# Nanobody mutations against a VapC family ribonuclease

The target was a VapC toxin family PIN domain ribonuclease from unclassified Chloroflexota.

Target sequence: MQCCNRGPKVIYLDTSALVKRYVEERGSEIIHTFFEKEEGKFTAKIAYVEALAAFSRRRREGGISGNDYVSLCHLFESEWETYMDIVELTDEVLKATRRLIDSYPLRGLDAIHLASALLIRDKTREEITFICSDKNLLDAA

Starting nanobody, numbered sequentially along the chain: QVQLVESGGGLVQAGGSLRLSCAASGFTSDSYTIAWYRQAPGKEREWVAAIAWSTGKTKYADSVKGRFTISRDNAKNTVYLQMNSLKPEDTAVYYCYVFYRRQYWGQGTQVTVSA

Predicted starting complex, target first:
Amino acid sequence: MQCCNRGPKVIYLDTSALVKRYVEERGSEIIHTFFEKEEGKFTAKIAYVEALAAFSRRRREGGISGNDYVSLCHLFESEWETYMDIVELTDEVLKATRRLIDSYPLRGLDAIHLASALLIRDKTREEITFICSDKNLLDAA
Amino acid sequence: QVQLVESGGGLVQAGGSLRLSCAASGFTSDSYTIAWYRQAPGKEREWVAAIAWSTGKTKYADSVKGRFTISRDNAKNTVYLQMNSLKPEDTAVYYCYVFYRRQYWGQGTQVTVSA
């Protein structure tokens, strides 16, 4: 049988993956395909601040123009509200980060992303593809 | 490949109305956002309104809420900006913008609102 697809797949993007939609770099082509599909897209609320900081840093370094920076920020905010499902930073997430940091060499923000993804998997009972570019974070997942 | 064609600009008296159009083509999916920006002489380019193509959800800058309406016509792949109750401070070149893997800008259409 040629049809191998079930219902929509759910993905979780950490900030590094999310930024690749808006700024072309290695791996962006894969991220574009995820946004062109009608799959559920999750991230942690901290990704909002992290992504905007990344855009601001690129502008300061001369990698994007002032007009492009303004348009990227507005695009990101619009898509944040339209296409993204946001995992809140709850006490439950924080408790999970403690166990993850005990077990794996994770930076704090990476632990928040992984904990958020695991919480969504547990609550929805869905298969979740975790998208990131950090080897330590990917290995822990 | 992606092409944006704006039209509908012109001269109008304060309190009047104009309708801008942006015909967009060259997409292979409908998961993208189209927006309007404007730039007055000597000022930074300013975001005005956006519409998510697939959902029809809209968002507006505070300075235009209640006066401007962004809408779409799926059959024509066209986005409209209905501008009502125009003020002299709305005078600017209006640009259609789309993000589809990268940013694309139209050439702009002039809107002039006289007192």
């Amino acid at each position: 049988m040629q049809c191998c697809n079930r219902g929509p797949k759910v993905i979780y993007l950490d900030t590094s993956a999310l930024v690749k939609r808006y700024v072309e770099e290695r791996g962006s082509e894969i991220i574009h395909t995820f946004f062109e599909k009608e799959e559920g897209k999750f991230t942690a609320k901290i990704a909002y601040v992290e992504a905007l900081a990344a855009f601001s840093r690129r502008r300061r370094e001369g990698g994007i123009s002032g007009n492009d920076y303004v348009s990227l920020c507005h695009l990101f905010e619009s898509e944040w509200e339209t296409y993204m499902d946001i995992v809140e930073l709850t006490d439950e997430v924080l408790k999970a980060t403690r166990r993850l940091i005990d077990s794996y060499p994770l930076r704090g923000l990476d632990a928040i992303h992984l904990a958020s993804a695991l919480l969504i998997r547990d609550k929805t009972r869905e298969e979740i593809t975790f998208i990131c570019s950090d080897k330590n974070l990917l290995d822990a997942a | 490949q992606v092409q944006l064609v704006e039209s509908g600009g012109g001269l109008v008296q304060a309190g009047g109305s104009l309708r801008l159009s942006c015909a967009a083509s060259g997409f292979t999916s409908d998961s993208y956002t189209i927006a309007w920006y404007r730039q007055a002489p000597g000022k930074e380019r300013e975001w005005v309104a956006a519409i998510a193509w697939s959902t029809g959800k809209t968002k507006y800058a505070d300075s235009v809420k209640g006066r401007f309406t962004i809408s779409r016509d799926n059959a024509k792949n066209t986005v409209y900006l209905q501008m009502n109750s125009l003020k002299p401070e709305d005078t600017a070149v209006y640009y259609c913008y789309v993000f589809y893997r990268r940013q694309y800008w139209g050439q702009g259409t002039q809107v002039t609102v006289s007192a």

All structures and binding changes described here were computational predictions rather than measurements.

## Step 1: R101K

R101K was assessed, and the binder was predicted to underperform the reference, the best design so far (here the starting nanobody). In CDR3, R101 had packed against target H32 and formed a salt bridge with target E36. The lysine variant could not be placed reliably on the target, suggesting that positive charge alone did not replace arginine's broad, flat guanidinium group.

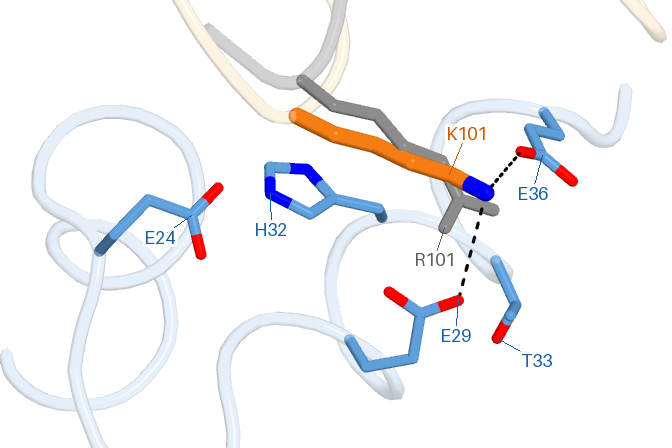
R101K near target H32 and E36, with the old side chain gray, the new one orange and target residues blue. Each close-up shows one of several predicted models, with close polar atoms joined by dashes; the text follows the consensus of the predictions, so the two can differ.

## Step 2: F99L

The predicted affinity class for F99L was compromised. The CDR3 phenylalanine had rested against R21 and L75 on the target's helices, whereas the variant's binding arrangement was uncertain. Leucine remained hydrophobic but may have been too small to span both residues.

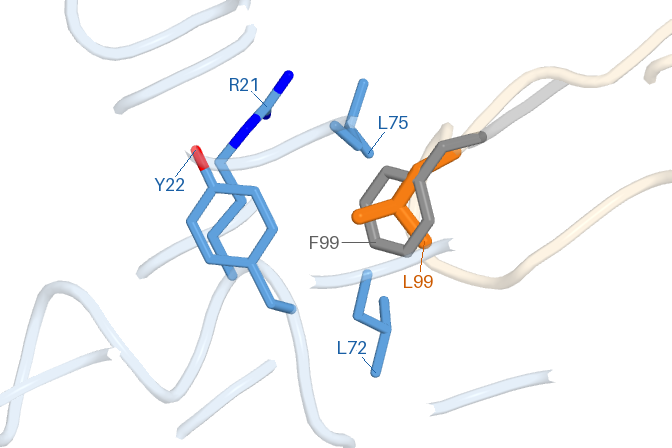
F99L beside target R21, Y22, L72 and L75.

## Step 3: R101H

As a result of R101H, predicted affinity toward the target fell. No dependable complex emerged. Shorter than arginine and mostly neutral, histidine was probably a poor salt-bridge partner for target E36. The starting design remained the reference.

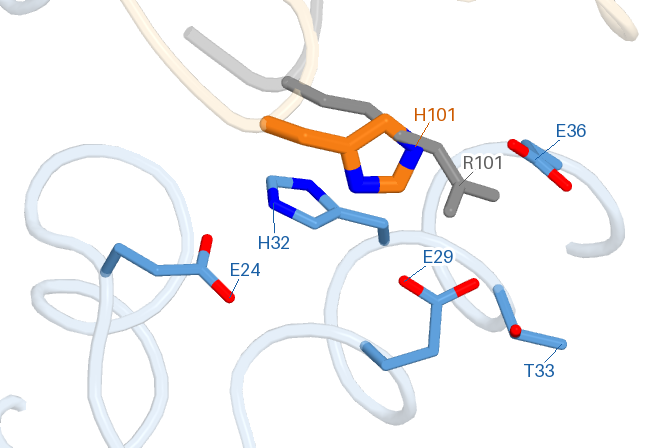
R101H near target H32 and E36.

## Step 4: T55N

Computationally, the binder carrying T55N bound favorably compared with the reference. In CDR2, threonine had only grazed target T82, but asparagine hydrogen-bonded to that residue's backbone, plausibly because its amide reached farther. CDR1 also gained contacts: binder S31 packed against target E36, while binder T33 packed against target L75 and hydrogen-bonded to target E79. T55N was carried forward.

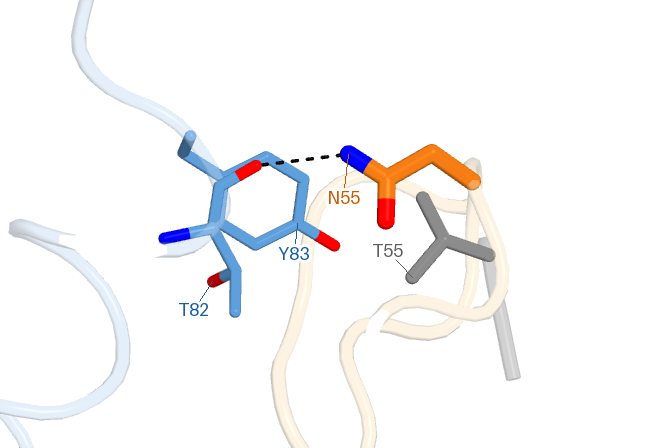
T55N beside target T82 and Y83.

## Step 5: Y97R

The Y97R variant was predicted to bind far less strongly than the reference. Y97, at the base of CDR3, had lain against target S71, and the variant's position on the target was unresolved. A flexible, charged chain may have been ill suited to covering this small, neutral residue.

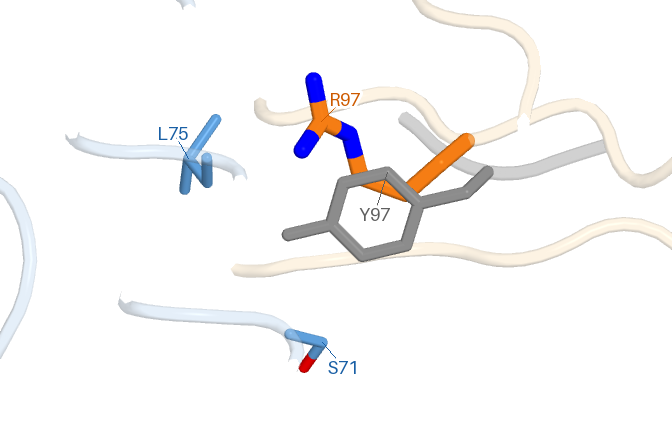
Y97R near target S71 and L75.

## Step 6: Y32N

On assessment of Y32N, the binder underperformed the reference in the model. This CDR1 tyrosine had made a backbone hydrogen bond to target Y83, which asparagine scarcely reached. Binder T33 also lost its packing on target E79, and binder A52 and W53 lost their packing and backbone hydrogen bond, respectively, with target Y83. The small polar residue may have supported the surrounding loops less well.

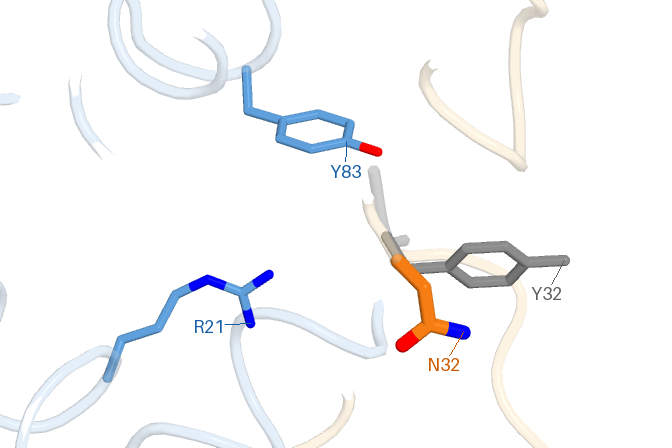
Y32N near target R21 and Y83.

## Step 7: Y32L

For Y32L, the computed affinity class was essentially unaltered. Leucine preserved the backbone hydrogen bond to target Y83, although binder W53 again lost its own. Together with Y32N, this suggested that hydrophobic bulk mattered more here than the aromatic ring itself. The reference kept Y32.

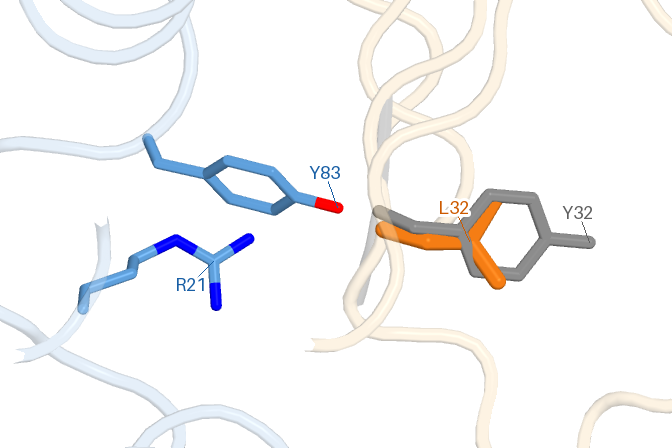
Y32L near target R21 and Y83.

## Step 8: R101L

With R101L, a large amount of predicted affinity was lost. The variant yielded no trustworthy bound structure. Leucine might have offered packing against target H32, but had neither charge nor hydrogen-bond donors in its side chain for target E36.

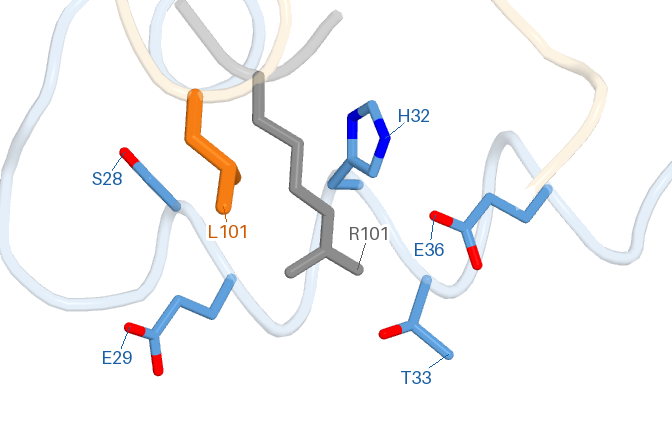
R101L near target H32 and E36.

## Step 9: R101H

In the model, R101H, now on the T55N background, bound very unfavorably compared with the reference. The complex was again uncertain, and the added CDR2 hydrogen bond apparently could not compensate for removing arginine from target H32 and E36.

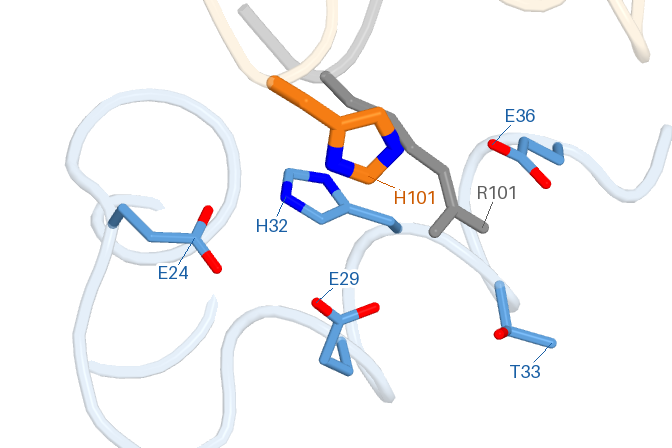
R101H laid onto the earlier design's pose, near target H32 and E36.

## Step 10: K59Y

The K59Y variant was expected to bind much more weakly than the reference. This CDR2 lysine had packed along target S78 and E81 and formed a salt bridge with the latter. With tyrosine, no binding mode was well supported. Its rigid, neutral side chain probably failed to complement this acidic stretch of helix.

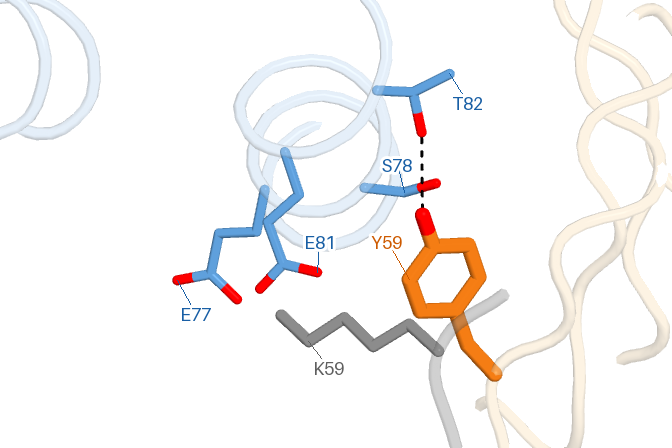
K59Y beside target E77, S78, E81 and T82.

## Step 11: I34A

I34A was assessed, and the binder was predicted to outperform the reference. Neither isoleucine nor alanine at this CDR1 position touched the target consistently, so the contacts did not explain the gain. The smaller side chain may have acted indirectly through packing within the nanobody. I34A joined T55N in the reference.

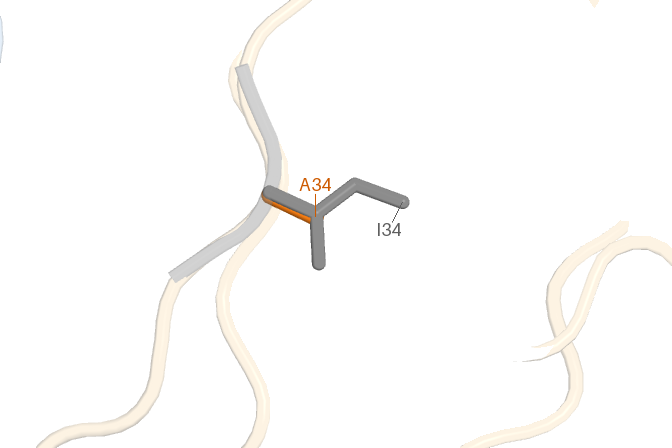
I34A, with no target residue close enough to be drawn.

## Step 12: N55S

The modelled affinity class for N55S was severely compromised. The hydrogen bond to the backbone of target T82 disappeared, and serine made no lasting contact in its place. A new hydrogen bond from binder Q103 to the backbone of target D68 did not offset the change. Like the original threonine, serine was probably too short to bond where asparagine had, and N55 was retained.

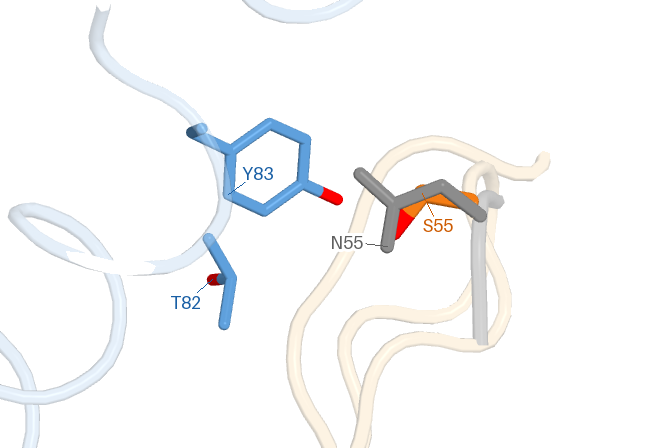
N55S near target T82 and Y83.

## Step 13: K57Q

As a result of K57Q, predicted affinity was neither appreciably gained nor lost. In CDR2, lysine had packed against target T82, which glutamine only brushed. Binder R45 and W53 gained packing on target N67 and E36, respectively, and binder S54 hydrogen-bonded to target Y83. Meanwhile, binder S29 lost its packing on target E36, and binder S31 and Y32 lost hydrogen bonds to target F35 and Y83. These changes may have balanced out. The mutation was not kept.

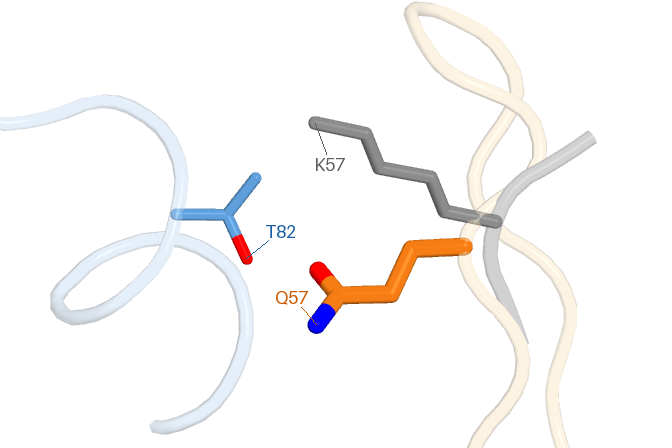
K57Q beside target T82, with the old binder laid onto the new pose.

## Step 14: F99L

Computationally, F99L on the I34A and T55N background bound far less favorably than the reference. Here F99 had contacted target Y22 as well as R21 and L75. The leucine variant again lacked a reliable placement, consistent with this patch needing a broad aromatic face.

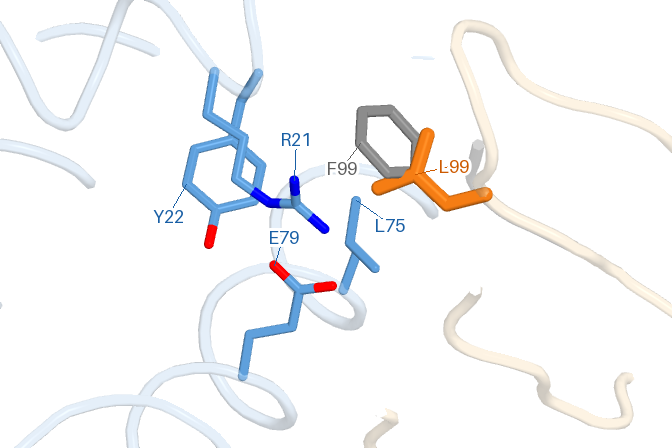
F99L laid onto the earlier design's pose, near target R21, Y22 and L75.

## Step 15: S31T

The S31T variant was predicted to bind more strongly than the reference. In CDR1, serine had hydrogen-bonded to the backbone of target F35 and packed against target E36. Threonine instead bonded to the backbone of target E36 and packed against target F35, E36 and Y83. Its extra methyl group plausibly filled space while the hydroxyl remained available for bonding. S31T was carried forward.

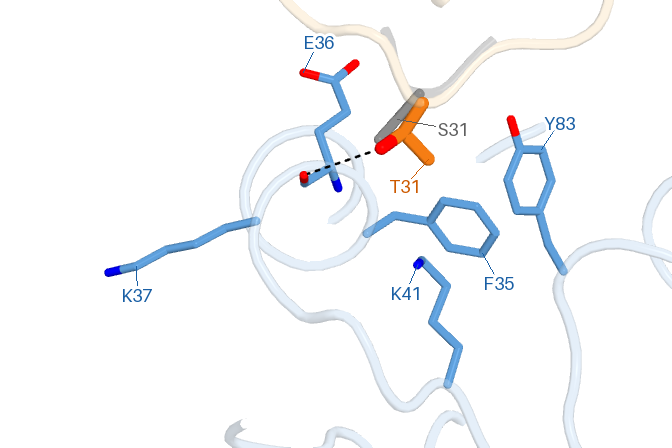
S31T among target F35, E36, K37, K41 and Y83.

## Combined S31T, I34A and T55N

The best design carried these three mutations. It had a confidently modelled interface and was predicted to bind far better than the starting nanobody.

Final sequence: QVQLVESGGGLVQAGGSLRLSCAASGFTSDTYTAAWYRQAPGKEREWVAAIAWSNGKTKYADSVKGRFTISRDNAKNTVYLQMNSLKPEDTAVYYCYVFYRRQYWGQGTQVTVSA

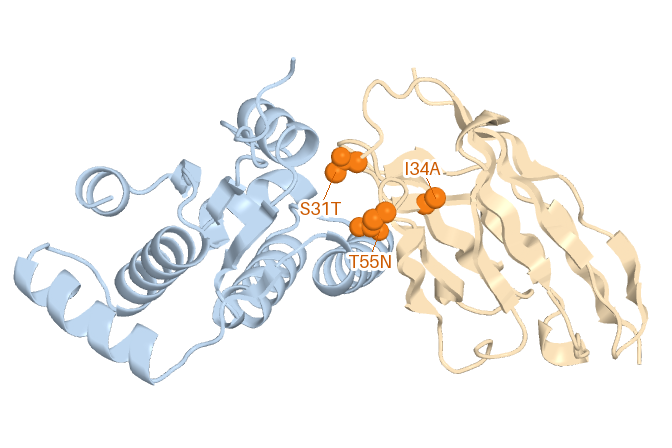
The final complex, with the target pale blue, the binder pale orange and side chains differing from the start as orange spheres.

## Side-chain preferences of the target

The predictions favored a binder covering the target's helical surface with aromatic packing and well-placed positive charges. Binder position 101 called for arginine against target H32 and E36, and position 59 for lysine against target E81. Binder F99 covered target R21, Y22 and L75. Binder Y97 was preferred over arginine, although its initial contact with target S71 was not evident in the final interface.

Nearby, the predictions favored polar groups able to reach the target backbone: binder N55 at target T82, and binder T31, with its added packing, at target E36. Binder position 32 accepted tyrosine or leucine, position 57 tolerated glutamine, and alanine was preferred to isoleucine at 34. Unmutated binder residues T33, Y37, W47, Q103 and W105 supplied further contacts along the target helix from D68 to E79.

The changes to avoid in the binder, according to the predictions, were lysine, histidine or leucine at 101, leucine at 99, arginine at 97, tyrosine at 59, asparagine at 32 and short hydroxyl side chains at 55.